Scientist: The target is CowN, a nitrogen-fixation sustaining protein from Alphaproteobacteria, and the binder is an antibody Fv.

Target sequence: MNDQTPDRYVTFMGIACDTNADRLCEMLAARMAGNDSRWVAYFEKKLAENAQMGHDRLRFIGAQVNALMSFFEEEDDEAALALLWHIEHHCL

Starting design: VH: QVQLKESGPGLVAPSQSLSITCTVSGLSSTFVRDNWVRQPPGKGLEWLGMIIPEGDTSYNSTLKSRLSISKDNSKSQIFLKMNSLQTIDDARYYCVRIVFLKPRRIYWGQGTLVTVSA VL: QAVVTQESALTTSPGETVTLTCRSSTGAIDIGHSINWVQEKPDHLFTGLIGATSKRLPGVPARFSGSLIGDKAALTITGAQTEDEAIYFCALEERIRLVFGGGTKLTVL

A model of the two together, with the target as the first chain:
Amino acid sequence: MNDQTPDRYVTFMGIACDTNADRLCEMLAARMAGNDSRWVAYFEKKLAENAQMGHDRLRFIGAQVNALMSFFEEEDDEAALALLWHIEHHCL
Amino acid sequence: QVQLKESGPGLVAPSQSLSITCTVSGLSSTFVRDNWVRQPPGKGLEWLGMIIPEGDTSYNSTLKSRLSISKDNSKSQIFLKMNSLQTIDDARYYCVRIVFLKPRRIYWGQGTLVTVSA
Amino acid sequence: QAVVTQESALTTSPGETVTLTCRSSTGAIDIGHSINWVQEKPDHLFTGLIGATSKRLPGVPARFSGSLIGDKAALTITGAQTEDEAIYFCALEERIRLVFGGGTKLTVL
């Protein structure tokens, strides 16, 4: 439709924050796949609760920062930790 | 190997300001939270606030109006400033570094005693 | 805001297993929470023991372990030694802030 004018001055930080939140949730899902740790059941429950409340992915990440740090640390996932750290300080 | 060392004034007059420096030697890290914690004589621990390398801070809500935490990354120093001291602020003050990389690490300084006396 | 509660004092003997607990007024402590355990020895010497509820920190003796028991966080010392006589604090990470318990004085005799 109107291709040129999704307003690129609509908060650049807001657009990047939603993209980064999607990315982090994809990284979470990838680490959960085939994983049989207690973290899988925990995050499945918390994701379902967030969705039932109609909350977006940024709200999920904000509520789960410490759990996500602990999980990605256990998984030795420095890329996810760096992205989570960035989201915490720029988006939350 | 990694050491945190607090340096403070020792004695402070009532209503004056406290300034404490925490110097970190050894490892440098990007995913750290540096906390200030105090212990009044014969009492438990009270969290005062924290700072990250990027400069963002958070404070104990009951003390927030009197606290300022800052840093100088080039000198590996973290600073605590507290205004309007009274005798209730007598305590040993600690800096505490939590490292959020595997392995998780928590380093405590040995603390510096601050006494508020007339 | 959470109030974190610990036993005020416990007594054990060398070689015994002792468990210290940490509970939150806001509800059950579960896997999504993060609890730190720290030891205070004479002359105000603080040493971190456990981070993220169960992660033994580097250099901490293997007899120290962190876990969840029911609705509480727990620090277990398996085979207590006389040098373990100390005050033990738990700290709940509430997002980025730390909420300390009142501390448990452990006596080993």
């Amino acid at each position: 439709m109107n291709d040129q004018t999704p307003d690129r001055y609509v908060t650049f930080m807001g657009i990047a924050c939603d993209t980064n939140a999607d990315r982090l949730c994809e990284m979470l899902a990838a680490r959960m796949a085939g994983n049989d740790s207690r973290w899988v059941a925990y995050f499945e429950k918390k994701l379902a609760e967030n969705a039932q409340m109609g909350h977006d992915r940024l709200r999920f990440i904000g509520a789960q920062v410490n759990a996500l740090m602990s999980f990605f640390e256990e998984e030795d996932d420095e890329a996810a930790l760096a992205l989570l750290w960035h989201i915490e300080h720029h988006c939350l | 190997q990694v050491q945190l060392k607090e340096s403070g004034p020792g004695l402070v007059a009532p209503s004056q300001s406290l300034s404490i420096t925490c110097t970190v030697s050894g490892l440098s890290s990007t995913f750290v939270r540096d906390n200030w914690v105090r212990q009044p004589p014969g009492k438990g621990l009270e969290w005062l606030g924290m700072i990250i390398p990027e400069g963002d801070t958070s404070y104990n809500s009951t003390l927030k109006s009197r606290l300022s935490i800052s840093k100088d990354n080039s000198k590996s120093q973290i600073f605590l400033k507290m205004n309007s001291l009274q005798t209730i602020d007598d305590a040993r003050y600690y800096c505490v570094r939590i490292v959020f990389l595997k392995p998780r690490r928590i380093y405590w300084g040995q603390g510096t005693l601050v006494t508020v006396s007339a | 805001q959470a109030v974190v509660t610990q036993e005020s004092a416990l007594t054990t003997s060398p070689g015994e297993t002792v468990t210290l607990t940490c509970r939150s007024s806001t509800g059950a402590i579960d896997i999504g929470h993060s609890i730190n355990w720290v030891q205070e020895k004479p002359d105000h010497l603080f040493t971190g023991l456990i981070g993220a509820t169960s992660k033994r920190l580097p250099g901490v003796p293997a007899r120290f372990s962190g876990s969840l028991i029911g609705d509480k966080a727990a620090l277990t010392i398996t085979g207590a030694q006389t040098e373990d006589e100390a005050i033990y604090f738990c700290a709940l990470e509430e997002r980025i802030r730390l909420v300390f318990g009142g501390g448990t004085k452990l006596t080993v005799l």

What is the site like?

Colleague: It is helical, with exposed hydrophobic residues such as Tyr42, Met69 and Trp85 beside the acidic Glu73, Glu74 and Glu88. Residues marked HC or LC belong to the antibody's heavy or light chain, each numbered sequentially, and all others are the target's. Every structure and binding outcome here is computed rather than measured.

Scientist: The starting design is our parent sequence. HC I52L with LC G32A: good idea or bad idea?

Colleague: Bad idea; predicted binding drops sharply. HC Leu52 still rests on Trp85 and His89, and LC Ala32 presses on Tyr42, which the glycine only grazes. But HC Glu54 loses its hydrogen bond to Trp85, and HC Arg104 its backbone hydrogen bond with Glu73. The extra methyl may crowd the site, though either change could be responsible.

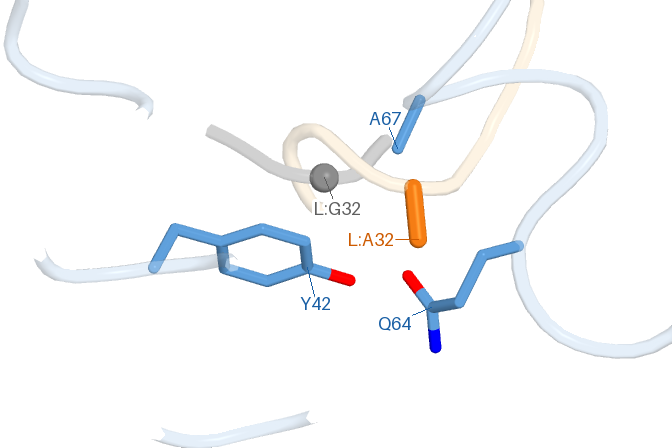
LC G32A beside Tyr42, Gln64 and Ala67, with the old side chain gray, the new one orange and target residues blue. In every panel, a dashed line is a polar contact in that particular model; a bond that most other predictions lack is treated as absent in the text.

Scientist: True or false: HC L101F with HC P103A would favor binding.

Colleague: False; predicted binding is about the same. HC Phe101 reaches Glu78 more fully than leucine does, while HC Ala103, like the proline, only brushes Glu73.

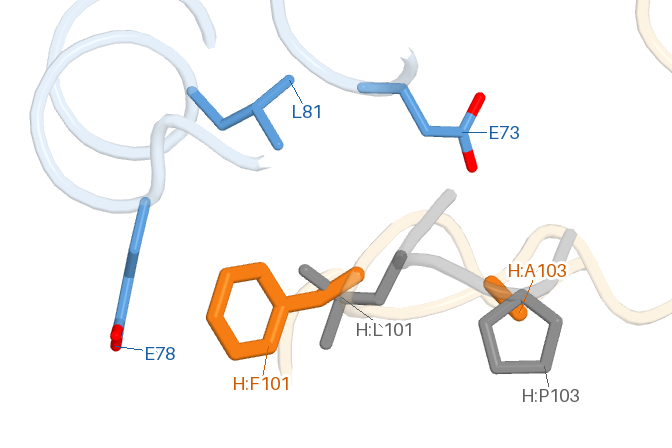
HC L101F and P103A near Glu73, Glu78 and Leu81.

Scientist: How does HC F31Y with HC D56L and LC I31Y compare with the parent sequence?

Colleague: It matches it closely in predicted affinity. HC Tyr31 gives up Leu81, and HC Leu56 settles against His89. LC Tyr31 trades Arg38 for backbone hydrogen bonds with Asn66 and Ala67, while HC Arg104 loses its salt bridge to Glu73. Gains and losses seem to cancel.

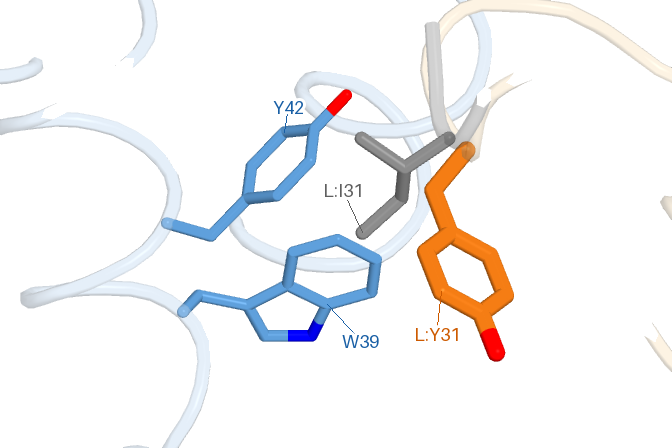
LC I31Y by Trp39 and Tyr42, with the old binder laid onto the new pose.

Scientist: HC D56N, LC D30P and LC I96Y: good idea or bad?

Colleague: Bad; predicted binding falls steeply. The original residues lie at the fringe, near His89, Tyr42 and Glu88 respectively. The variant has no reliable placement on the target, so contacts cannot explain the loss.

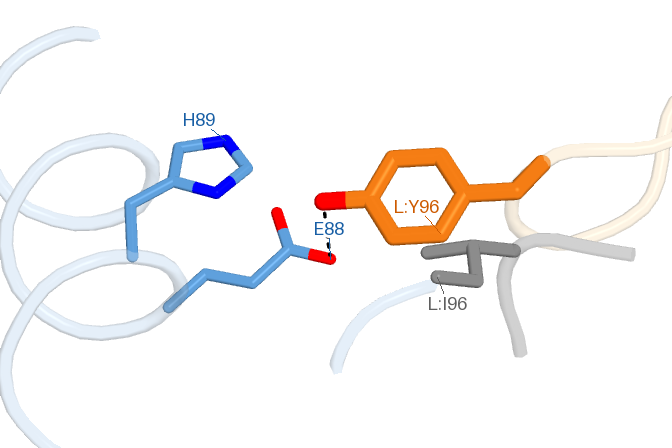
LC I96Y near Glu88 and His89.

Scientist: True or false: HC R33H with HC I52V would favor binding.

Colleague: False; the model disfavors it. HC His33 lies against Trp85 but lacks the arginine's salt bridge to Glu88, probably being too short and mostly uncharged. The smaller HC Val52 keeps His89 but lets go of Trp85.

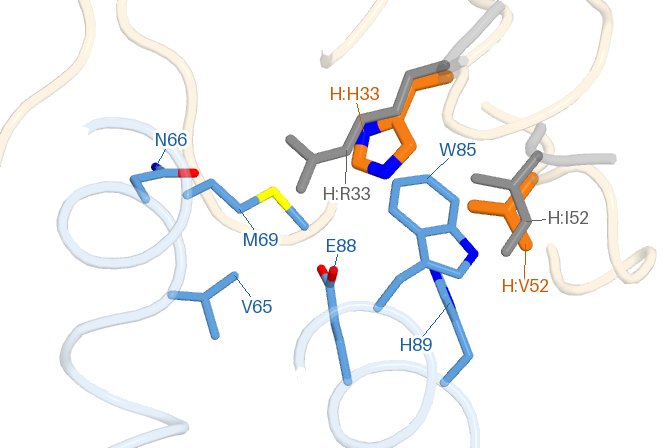
HC R33H and I52V around Trp85, Glu88 and His89.

Scientist: How does HC I52W with HC F100Q compare?

Colleague: Its predicted affinity falls short of the parent's. HC Trp52 extends to Glu88, and HC Gln100 still meets Met69 and Trp85, but a polar amide probably suits that hydrophobic pair less than a ring does. HC Glu54 also moves its hydrogen bond from Trp85 to His89.

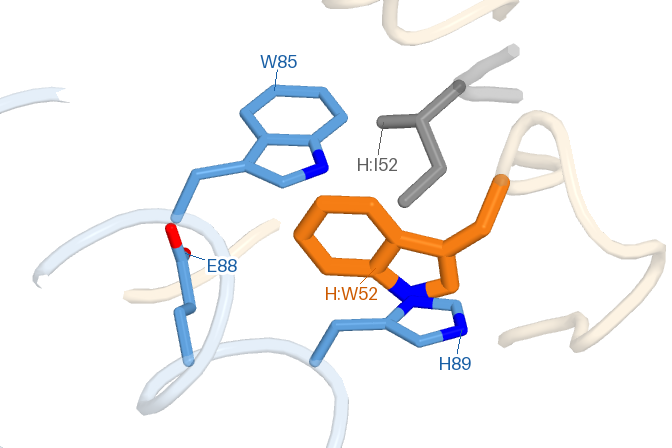
HC I52W against Trp85, Glu88 and His89.

Scientist: HC P53M, HC E54I and LC G32M: good idea or bad?

Colleague: Bad; predicted binding drops heavily, and no convincing complex emerges. HC Ile54 cannot make the glutamate's hydrogen bond to Trp85, losing HC Pro53 may loosen that loop, and LC Met32 adds bulk beside Tyr42 and Ala67. Any of these could matter.

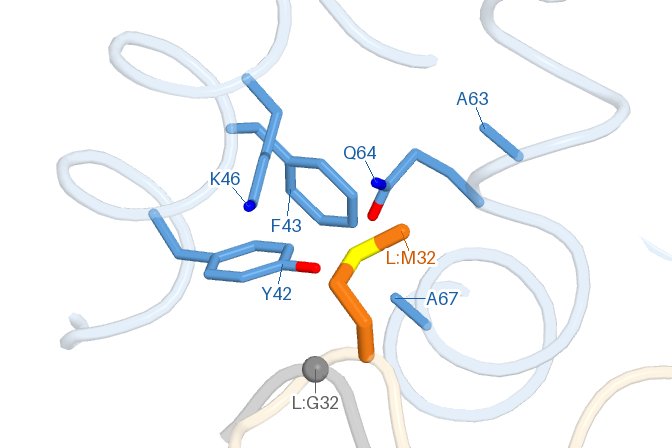
LC G32M near Tyr42, Gln64 and Ala67, with the variant laid onto the earlier design's pose.

Scientist: True or false: LC I96V alone would favor binding.

Colleague: True, in the prediction, and it becomes the parent sequence. Both side chains only skim Glu88, but neighboring LC Arg95 now forms a salt bridge with Glu88 and lies against Val65. Removing a methyl group may give the arginine room to settle.

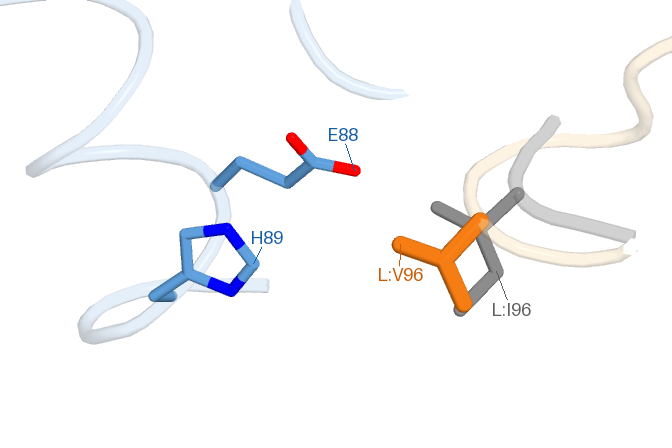
LC I96V near Glu88 and His89.

Scientist: How does HC R33G with LC G32L and LC S34T compare?

Colleague: It falls far short in predicted affinity, with no trustworthy pose. HC Gly33 cannot pair with Glu88, and LC Thr34 adds a branch near Asn66. LC Leu32 replaces a glycine close to Trp39, Tyr42, Asn66 and Ala67. Alanine, methionine and leucine there all accompany large predicted losses, suggesting tight space, although none is tested alone.

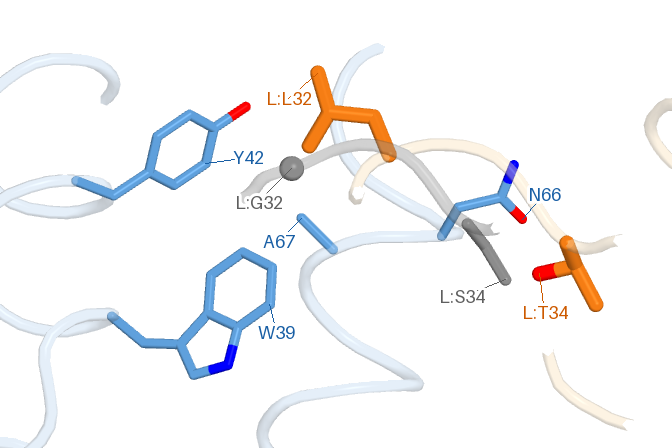
LC G32L and S34T facing Trp39, Tyr42, Asn66 and Ala67.

Scientist: HC D56S, F100Y and L101F: good idea or bad?

Colleague: Good idea; predicted affinity rises, and all three join the parent sequence. HC Tyr100 keeps Met69 and Trp85, while HC Phe101 spreads beyond Glu78 to Glu73, Asp76 and Leu81. HC Ser56 remains peripheral, shedding a negative charge near an acidic surface, and HC Lys102 gains a salt bridge to Glu78. HC L101F brings no predicted gain in its earlier pairing, so the credit stays with the combination.

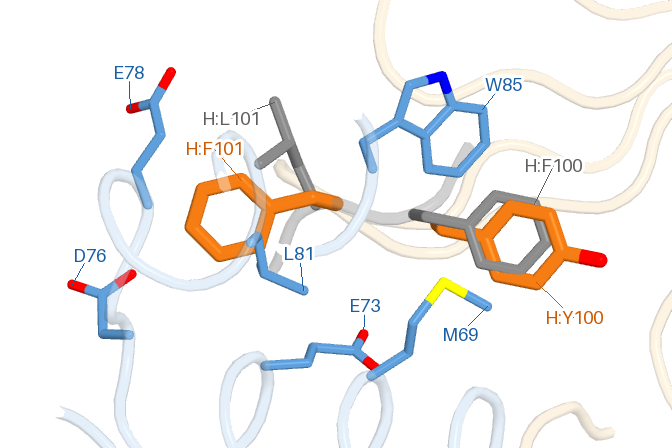
HC L101F and F100Y among Met69, Glu73, Asp76, Glu78, Leu81 and Trp85.

Scientist: True or false: HC R33K, S56N and Y100F would favor binding.

Colleague: False; predicted binding weakens. HC Lys33 preserves the Glu88 salt bridge, HC Phe100 keeps Met69 and Trp85, and HC Asn56 adds a hydrogen bond to the His89 backbone. Those contacts don't explain the decline, but HC Phe31 slipping off Glu78 and Leu81, and HC Phe101 off Glu73, may contribute.

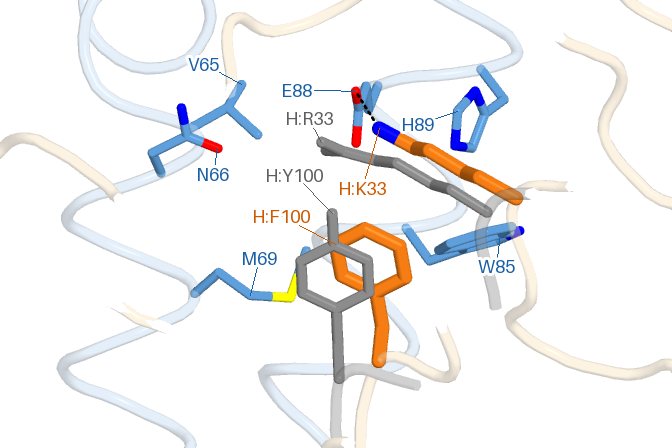
HC R33K and Y100F near Met69, Trp85 and Glu88.

Scientist: How does HC E54A with LC A52N compare?

Colleague: It trails the parent in predicted affinity. LC Asn52 gains a hydrogen bond to Ser70, but HC Ala54 loses the one to Trp85, and HC Phe31 again leaves Glu78 and Leu81. The new bond apparently doesn't compensate.

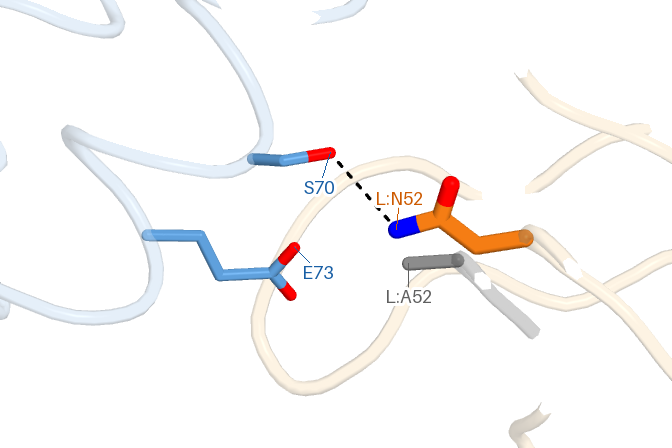
LC A52N near Ser70 and Glu73.

Scientist: HC V32L, E54K and R104S: good idea or bad?

Colleague: Bad; predicted binding drops. HC Leu32 stays marginal to Trp85, and HC Lys54 lies against His90 instead of bonding to Trp85. Short, neutral HC Ser104 gives up the Glu73 salt bridge. Both lost polar contacts plausibly count.

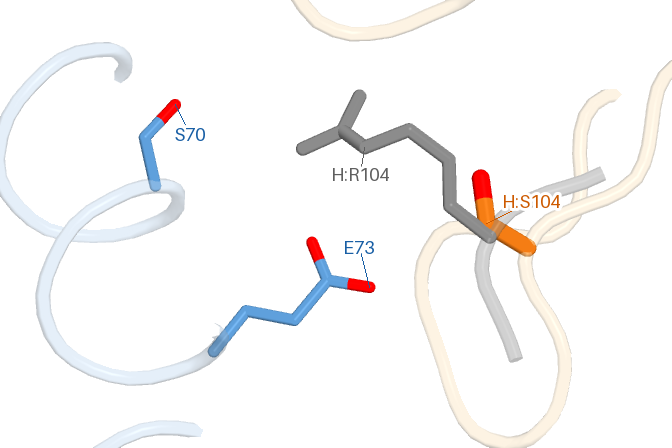
HC R104S near Ser70 and Glu73.

Scientist: True or false: HC Y100R, LC I31L and LC K55Y would favor binding.

Colleague: False; predicted binding declines, and the antibody shifts on the target. HC Arg100 keeps Met69 and Trp85, adding a hydrogen bond to Asn66 and a salt bridge to Glu88. However, LC Leu31 loses Arg38, and LC Tyr55 forfeits the lysine's Glu74 salt bridge without finding a stable partner.

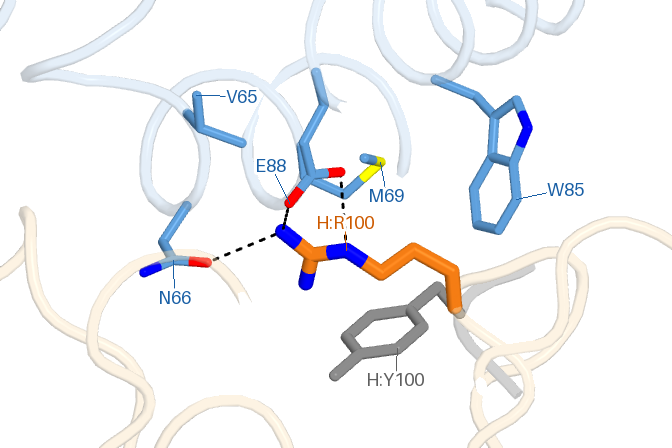
HC Y100R among Asn66, Met69, Trp85 and Glu88.

Scientist: How does LC S54E with LC E93D compare?

Colleague: It outperforms the parent in predicted affinity, and both changes carry forward. LC Glu54 forms a salt bridge with Arg38, where serine has no lasting contact. The shorter LC Asp93 keeps its backbone hydrogen bond with Asn66, and LC Arg95 gains a further hydrogen bond to that residue. The new charge pair is a plausible cause, though not isolated.

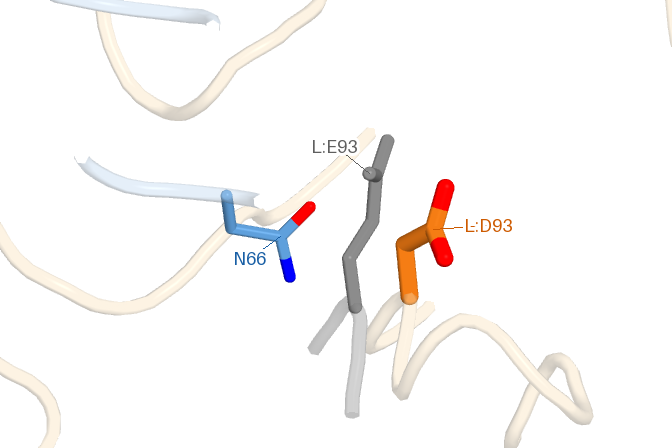
LC E93D beside Asn66.

Scientist: HC F31I, HC F101W and LC E54D: good idea or bad?

Colleague: Neither, really. Predicted binding holds steady, so the parent stays. HC Ile31 keeps Trp85 but loses Ala82, while HC Trp101 trades Trp85 for Asp76 and Glu78. LC Asp54 still pairs with Arg38, though it sits near the like-charged Glu74.

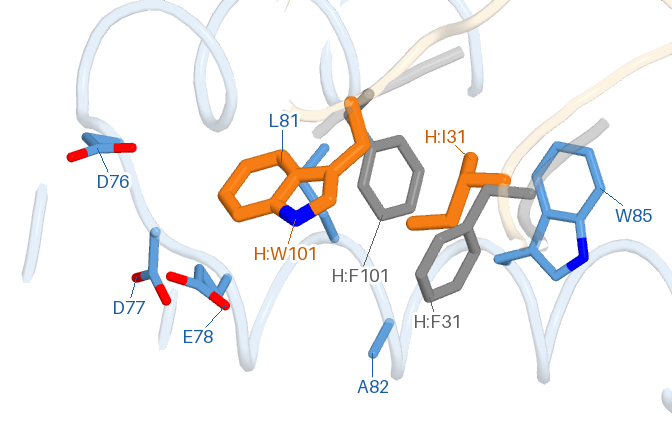
HC F101W and F31I along Asp76, Glu78, Leu81, Ala82 and Trp85.

Scientist: True or false: HC Y100L would favor binding.

Colleague: False; predicted binding falls. HC Leu100 touches Trp85 but no longer reaches Met69, and HC Phe101 loses Trp85. Since this change stands alone, it suggests that a broad ring suits the position better than a smaller aliphatic side chain.

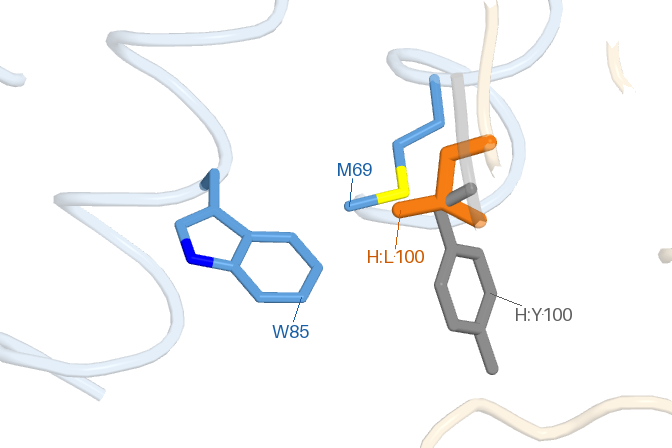
HC Y100L by Met69 and Trp85.

Scientist: Which design is best overall?

Colleague: The one carrying HC D56S, F100Y and L101F with LC S54E, E93D and I96V. Its predicted binding is far better than the starting design's, and its interface is modelled with confidence.

Final design: VH: QVQLKESGPGLVAPSQSLSITCTVSGLSSTFVRDNWVRQPPGKGLEWLGMIIPEGSTSYNSTLKSRLSISKDNSKSQIFLKMNSLQTIDDARYYCVRIVYFKPRRIYWGQGTLVTVSA VL: QAVVTQESALTTSPGETVTLTCRSSTGAIDIGHSINWVQEKPDHLFTGLIGATEKRLPGVPARFSGSLIGDKAALTITGAQTEDEAIYFCALDERVRLVFGGGTKLTVL

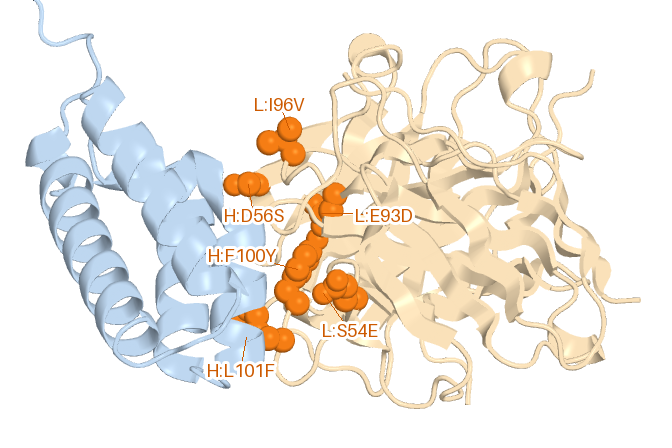
The final complex, with the target pale blue, the binder pale orange and side chains that differ from the start as orange spheres.

Scientist: What does this target want from a binder?

Colleague: The predictions favor hydrophobic cover around Trp85: HC Tyr100 spanning it and Met69, HC Phe101 reaching Leu81, HC Phe31 over Ala82, and HC Ile52 against nearby His89. LC Ile31 covers the separate Trp39 and Tyr42 patch.

Around these, they favor long, complementary charges: HC Arg33 and LC Arg95 for Glu88, HC Lys102 for Glu78, HC Arg104 for Glu73, LC Lys55 for Glu74, and an acid at LC 54 for Arg38. LC Asp93 and LC Arg95 hydrogen-bond with Asn66, and valine is preferred to isoleucine at LC 96.

They argue against leucine at HC 100 and, less firmly because those changes come in groups, against other non-aromatic residues there, any side chain at LC 32, and replacing HC Arg33, HC Ile52 or HC Glu54.